Student: The target is the Activator of Hsp90 ATPase homologue 1/2-like C-terminal domain-containing protein from the Bacteroidota/Chlorobiota group.

Target sequence: MQTNTNFEIVSIRDVHASIEYVFKAWSDPFHLRNWWGPKGFTNSFHDFDFRPGGRWSFVMHGPEGGNYVNESIFLEITEPTLISFDHVSPPLFRIVARFEALTPSSTRILFTMIFNSAAEKEKLMGIVPEKNEENFDRLEAELAKMKM

Starting minibinder: ELELDDEEELKAVGSIFFMFFFEYPPLLELYLSDDDDDDVDFDKEELYEPIKEMLEEMAKVSPSVRKKYEENKNNPDGLFEFHRKIMRIMSKRR

In silico complex, binder last:
């Protein structure tokens, strides 16, 4: 029985950057604000208290002009391998990002979204994996800039 | 009948569809309760403006959605049916 796979959507990407750069892309709001979200979205961060129990609040701005408020609380942070947080306003879900060094200059990212039911996971399978791939593309672009 | 066969158009519409779950969480509850063969009972008075707003934003990035929106923008039942078709498209994208 795989109860965690019933509630989880897992997306995996291998990137050409060290685990330290990948962790910095998530932990430094100057970098994170540039790549977080679907293609074409931008971000305005209000709070980014990067510690267990710290608040992360921001507004995501759509290319069409929409504004989308997001509130999260960081849960567990283990540098450079783990960042997890809860989205604490509806919709409620948890994100667990794990990083594995494959070589000194390449990293595997395991990005897990945990929902509140198997039914929720199943309905979101039509949307979420593609948005995660767009987000990984944006992360790769940010990592490339960081290495220059 | 609405067809989102342009990959970039479908991705942009999907992004807005997903982000509106954050703006109006009852839209997520409606999406979770939708079924291909069943009528979904929901508070149309409460959800009309959120649904209309979502479709208007999608119309800005999708000529296909724009066409259907303009055909139905003054017909609430037509907008609800159009939204239902979008939900079905999103749920079948695996």
């Amino acid at each position: 029985m795989q109860t965690n796979t019933n509630f989880e959507i897992v997306s995996i990407r291998d990137v050409h950057a060290s685990i330290e750069y990948v962790f910095k892309a998530w932990s430094d709001p100057f970098h994170l604000r540039n790549w977080w979200g679907p293609k074409g979205f931008t971000n305005s961060f209000h709070d980014f208290d990067f510690r267990p129990g710290g608040r992360w609040s921001f507004v995501m701005h759509g290319p069409e002009g929409g504004n989308y408020v997001n509130e999260s609380i960081f849960l567990e942070i283990t540098e450079p391998t783990l960042i997890s947080f809860d989205h604490v306003s509806p919709p409620l879900f948890r994100i667990v990002a794990r990083f594995e060094a494959l070589t000194p200059s390449s990293t595997r990212i395991l990005f897990t979204m945990i929902f509140n039911s198997a039914a929720e996971k199943e309905k979101l399978m039509g949307i979420v994996p593609e948005k995660n791939e767009e987000n990984f593309d944006r992360l790769e672009a940010e990592l490339a800039k960081m290495k220059m | 009948e609405l067809e989102l066969d342009d990959e970039e158009e479908l991705k942009a519409v999907g992004s807005i569809f997903f982000m509106f779950f954050f703006e109006y969480p009852p839209l997520l509850e409606l999406y979770l309760s939708d079924d291909d063969d069943d009528d979904v009972d929901f508070d149309k008075e409460e959800l009309y403006e959120p649904i209309k707003e979502m479709l208007e934003e999608m119309a800005k990035v999708s000529p296909s959605v724009r066409k259907k929106y303009e055909e139905n923008k003054n017909n609430p039942d037509g907008l609800f049916e159009f939204h239902r078709k979008i939900m079905r498209i999103m749920s079948k994208r695996r």

Tutor: Every structure and binding outcome here is a computer prediction, not a measurement.

Student: What does Ser91→Leu do in the binder's helix 5?

Tutor: It gives a large predicted loss against the starting design, our reference. Ser91 only grazes the target's Lys123, and the mutant has no reliable placement on the target. Leucine may be too bulky, but such a light contact explains little.

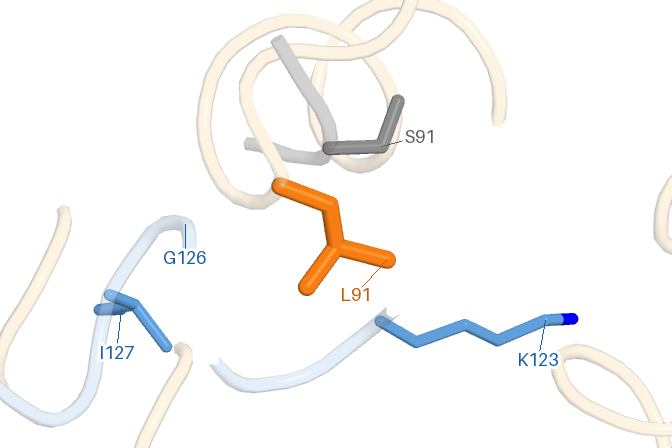
Binder swap Ser91→Leu, with the old side chain gray, the new one orange, and target Lys123, Gly126 and Ile127 blue. Dashes in these pictures mark polar contacts in a single prediction; the text goes by what most predictions agree on, which may be fewer bonds.

Student: And Phe18→Leu, in the binder's helix 1?

Tutor: That mutant is a much poorer predicted binder. Phe18 rests against the target's Ile127 and Val128. Leucine's contacts are uncertain, but it may be too short to cover this hydrophobic patch.

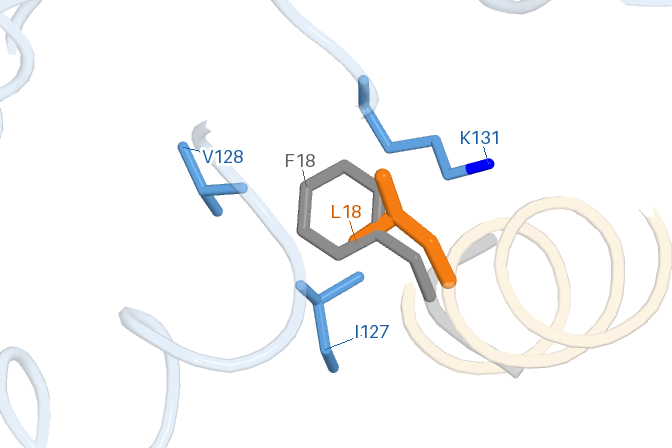
Phe18→Leu beside target Ile127, Val128 and Lys131.

Student: What about Met90→Leu in helix 5, with Arg93→Met in the following loop?

Tutor: Together they bring a large predicted loss. Met90 touches target Ile127, while Arg93 hydrogen-bonds to the target's Gly126 backbone and forms a salt bridge with its Glu130. Methionine cannot replace those polar links, though either swap could be responsible.

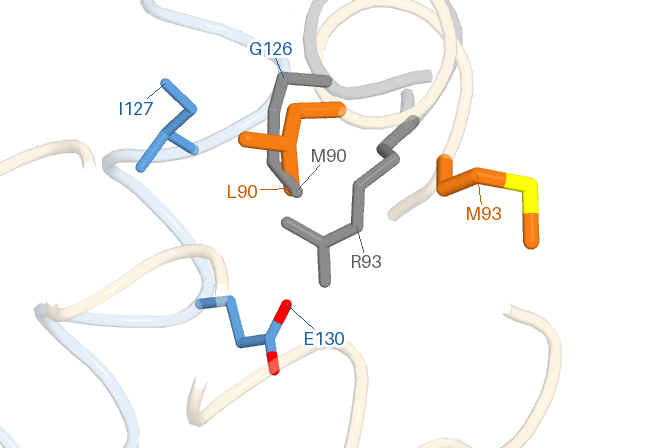
Met90→Leu and Arg93→Met overlaid on the reference, near target Gly126, Ile127 and Glu130.

Student: How does Phe22→Leu fare with Tyr31→Phe?

Tutor: The predicted loss is large. Phe22, in helix 1, nestles among target Asn70, His87, Pro91 and Phe93. Tyr31, in helix 2, hydrogen-bonds to the backbone of target Lys123. One swap removes a ring and the other a hydroxyl, and their effects can't be separated.

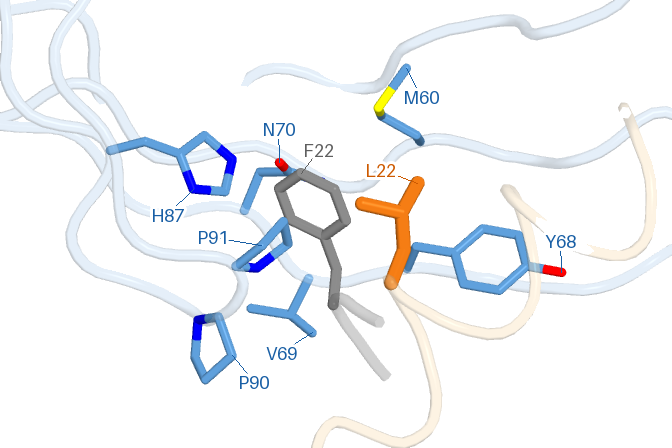
Phe22→Leu among target residues including Asn70, His87 and Pro91.

Student: What happens with Leu32→Lys in helix 2?

Tutor: It makes a far poorer predicted binder. Leu32 lies against target Glu120 and Lys123. Lysine might pair with the first but be repelled by the second; with no dependable complex, that remains conjecture.

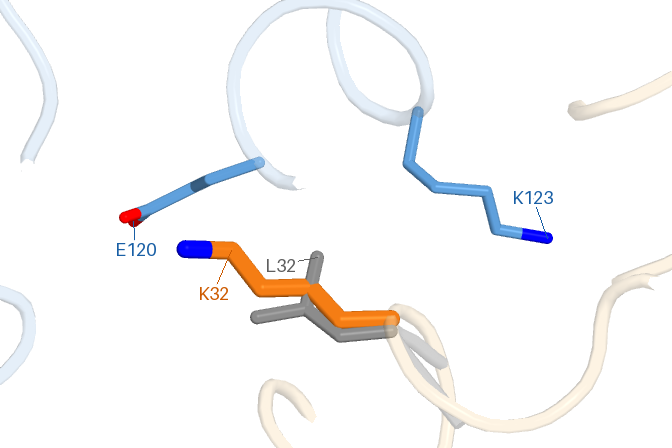
Leu32→Lys overlaid on the reference, by target Glu120 and Lys123.

Student: And Glu8→Trp in helix 1?

Tutor: A large predicted loss follows. Glu8 forms a salt bridge with target Lys39. A bulky, neutral tryptophan cannot keep that charge pairing, which plausibly accounts for the result.

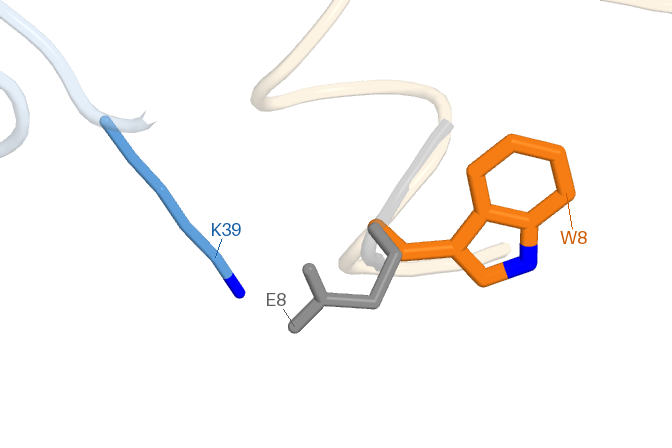
Glu8→Trp overlaid on the reference, next to target Lys39.

Student: What does Phe22→Tyr do alone?

Tutor: This mutant is a much poorer predicted binder, with no clear docking position. Only a hydroxyl is added, so the site around target His87 and Phe93 may lack the room or a hydrogen-bond partner for it.

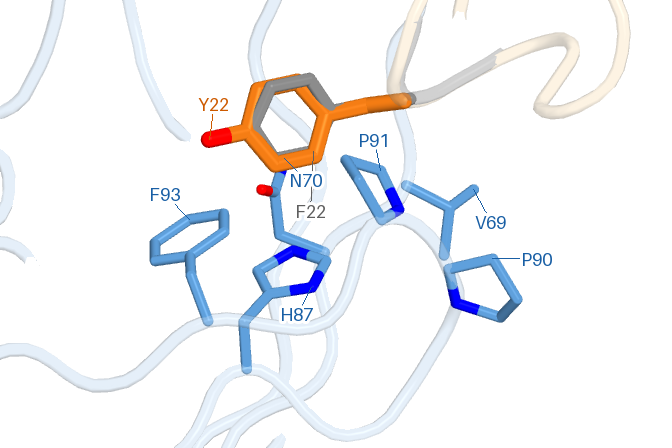
Phe22→Tyr overlaid on the reference, among target Asn70, His87, Pro91 and Phe93.

Student: How about Met19→Leu in helix 1?

Tutor: It causes a large predicted loss. Met19 fits against target Phe41, Met60 and Tyr68. Leucine is hydrophobic too, so shape probably matters: a branched side chain may not follow the path of a flexible methionine.

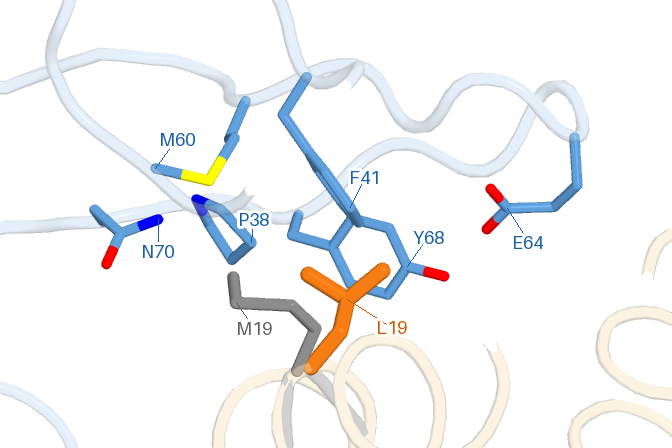
Met19→Leu overlaid on the reference, with target Phe41, Met60 and Tyr68.

Student: And Pro25→Trp in helix 2, with Glu57→Gln in helix 3?

Tutor: The pair yields a far poorer predicted binder. Pro25 meets target Pro90, and Glu57 sits against the like-charged target Glu64. Glutamine should ease that repulsion, which casts suspicion on the bulky tryptophan, but neither swap is tested alone.

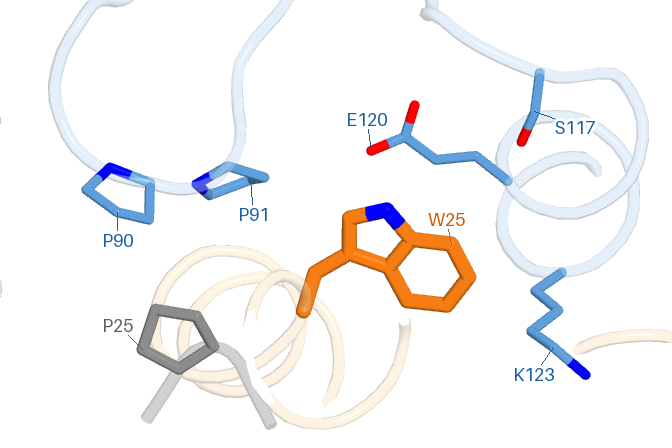
Pro25→Trp near target Pro90, Pro91 and Glu120.

Student: What comes of Glu23→Ile with Leu32→Gln?

Tutor: A large predicted loss. Glu23, in helix 1, leans on target Tyr68, and isoleucine changes both its shape and its charge. Glutamine makes the contact with target Glu120 and Lys123 more polar. Either could disturb the fit.

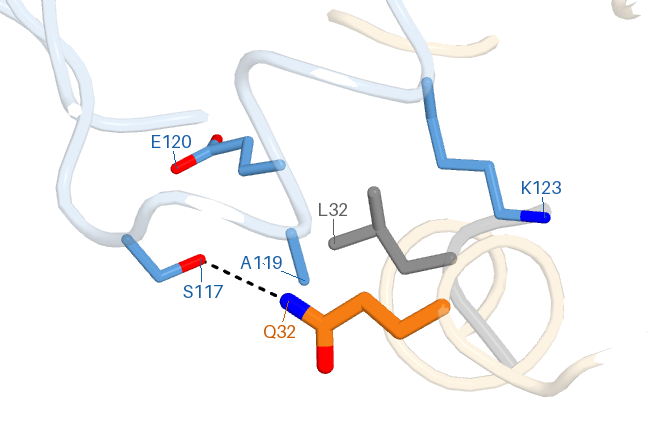
Leu32→Gln beside target Ala119, Glu120 and Lys123.

Student: And Tyr31→Val?

Tutor: The mutant is a much poorer predicted binder. Besides hydrogen-bonding with target Lys123, Tyr31 presses against that residue and the target's Ile127. Valine's position is unresolved, but it lacks the hydroxyl and probably the reach.

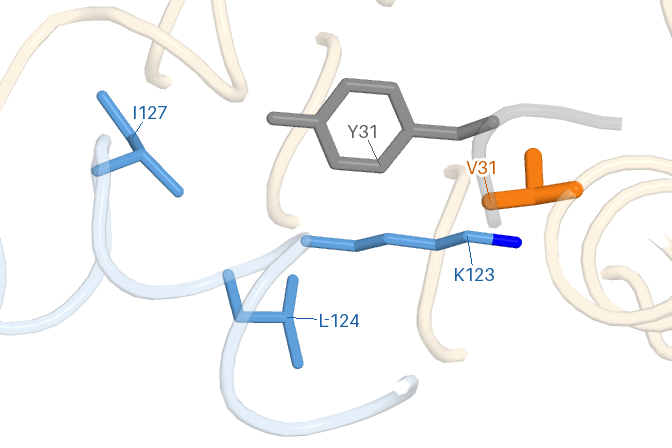
Tyr31→Val with target Lys123, Leu124 and Ile127.

Student: What about Phe20→Ile plus Phe22→Val, both in helix 1?

Tutor: They produce a large predicted loss. One ring leaves target Tyr68 and the other leaves the site by target His87. Both replacements are also beta-branched, which helices tend to disfavor, so packing and helix stability could each suffer.

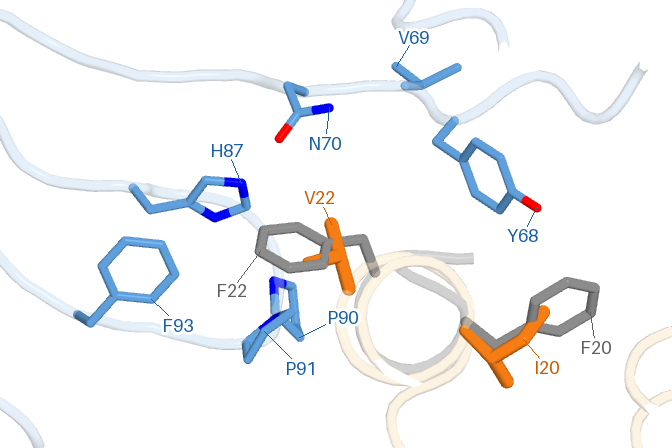
Phe20→Ile and Phe22→Val overlaid on the reference, near target Tyr68, His87 and Phe93.

Student: And Phe21→Asn in helix 1, with Lys60→Ile in helix 3?

Tutor: That gives a far poorer predicted binder. Phe21 contacts target Leu124, and Lys60 lies against target Glu64. Losing either a hydrophobic contact or a positive charge beside an acid could explain it. The starting design remains the reference.

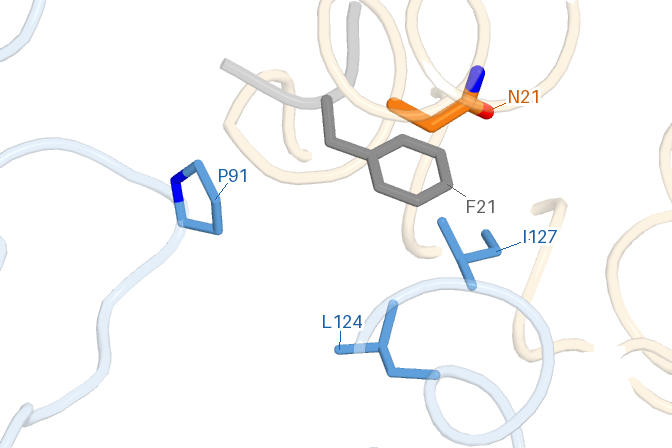
Phe21→Asn overlaid on the reference, by target Pro91, Leu124 and Ile127.

Student: What do Lys11→Arg and Gly14→Ser do in helix 1?

Tutor: They bring a large predicted gain, and this mutant becomes the reference. Arg11 keeps the backbone hydrogen bond to target Lys131 and trades contact with target Glu130 for a salt bridge to target Glu134. It also touches target Lys39, despite their like charges. Where Gly14 only skimmed the surface, Ser14 hydrogen-bonds to target Lys131, and the binder's Phe18 now reaches target Leu124. The added polar links probably help, though neither swap can take sole credit.

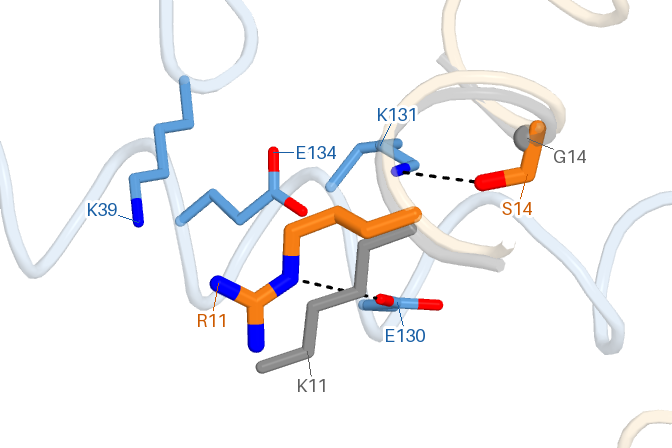
Lys11→Arg and Gly14→Ser with target Lys39, Glu130, Lys131 and Glu134.

Student: How does Ser15→Asp in helix 1 fare with Lys60→Tyr?

Tutor: It is a large predicted loss, so neither is kept. Ser15 touches target Phe41 and hydrogen-bonds to target Lys131. Aspartate might suit the lysine, yet burying a charge beside the ring could be costly. Tyrosine also removes the positive charge near target Glu64, leaving the cause open.

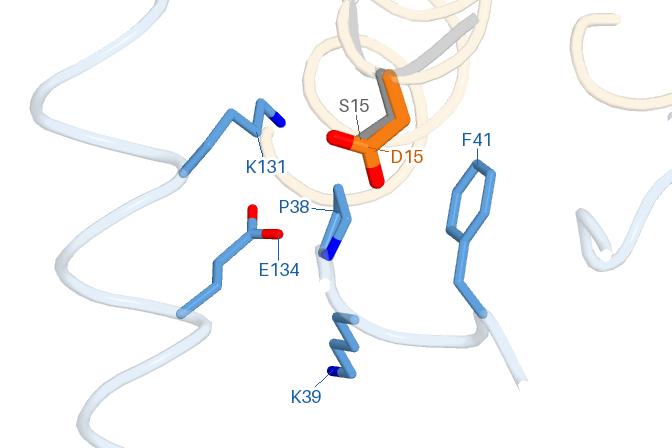
Ser15→Asp overlaid on the reference, near target Phe41, Lys131 and Glu134.

Student: And Leu28→Tyr in helix 2?

Tutor: This is a better predicted binder, and it becomes the reference. Leu28 only brushes target Pro91, Glu120 and Leu124, whereas Tyr28 settles against them and hydrogen-bonds to that glutamate. The binder's Phe21 also gains contact with target Pro91. The longer side chain seems to fill spare room while offering its hydroxyl to a polar partner.

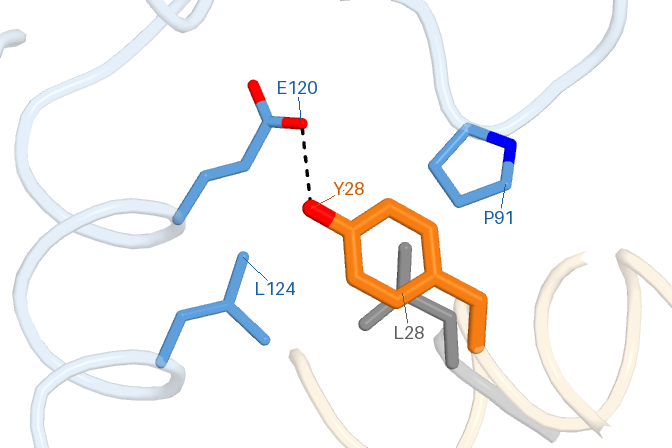
Leu28→Tyr among target Pro91, Glu120 and Leu124.

Student: What does Met19→Pro do?

Tutor: The predicted loss is large, and the reference stands. The mutant cannot be placed with confidence. Proline probably gives up the packing against target Phe41, Met60 and Tyr68, and, lacking a backbone amide hydrogen, it may distort helix 1.

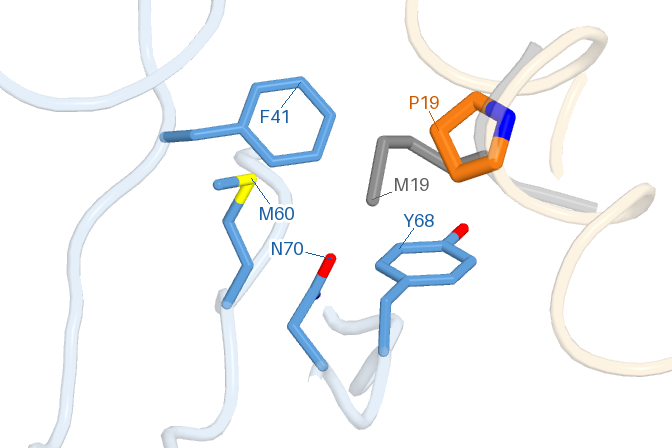
Met19→Pro overlaid on the reference, with target Phe41, Met60 and Tyr68.

Student: And Glu57→Asn?

Tutor: It gives a predicted gain and is kept. Asn57 still touches target Glu64 but no longer brings a negative charge to it, and the binder's Val61 now contacts that residue too. Relief of repulsion is the likely reason.

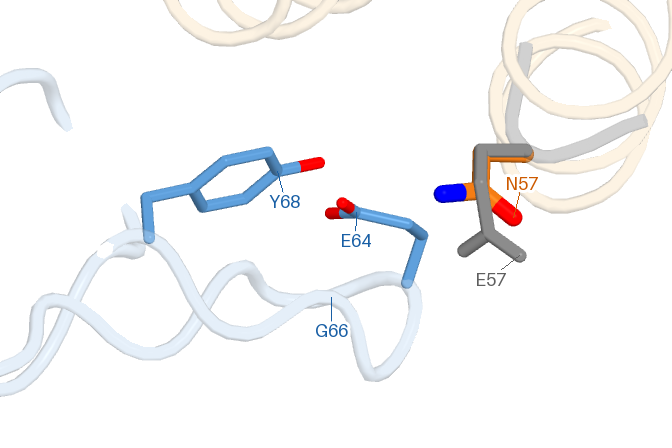
Glu57→Asn beside target Glu64, Gly66 and Tyr68.

Student: Which design comes out best overall?

Tutor: The one carrying Lys11→Arg, Gly14→Ser, Leu28→Tyr and Glu57→Asn. It is a far better predicted binder than the start, with a confidently modelled interface.

Its sequence: ELELDDEEELRAVSSIFFMFFFEYPPLYELYLSDDDDDDVDFDKEELYEPIKEMLENMAKVSPSVRKKYEENKNNPDGLFEFHRKIMRIMSKRR

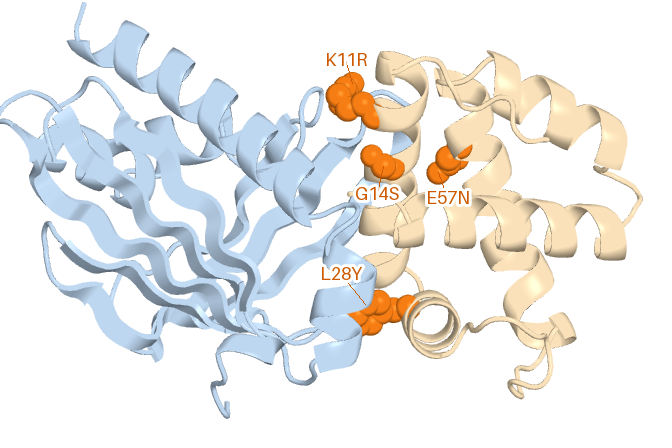
The whole final complex, with the target pale blue, the binder pale orange, and side chains that differ from the start as orange spheres.

Student: So what does this target want from a binder?

Tutor: The predictions favor a hydrophobic face on helix 1 with closely matched shapes: Phe18 against target Leu124, Ile127 and Val128, flexible Met19 against target Phe41, Met60 and Tyr68, and Phe22 by target His87 and Phe93. On helix 2, they favor tyrosines at 28 and 31, which both pack and hydrogen-bond, along with Leu32.

Around that core, they favor Arg11 and Ser14 together, facing target Glu134 and Lys131, and neutral Asn57 beside target Glu64. Ser15, Phe20, Phe21 and Arg93 look worth keeping, though each changes only in a double mutant.

They disfavor shrinking the rings at binder positions 18 and 31, a hydroxyl at 22, leucine or proline at 19, lysine at 32, and bulky hydrophobic replacements at 8 and 91. Even conservative swaps in the core bring predicted losses, while the predicted gains leave it intact and improve the fit and charge pairing around it.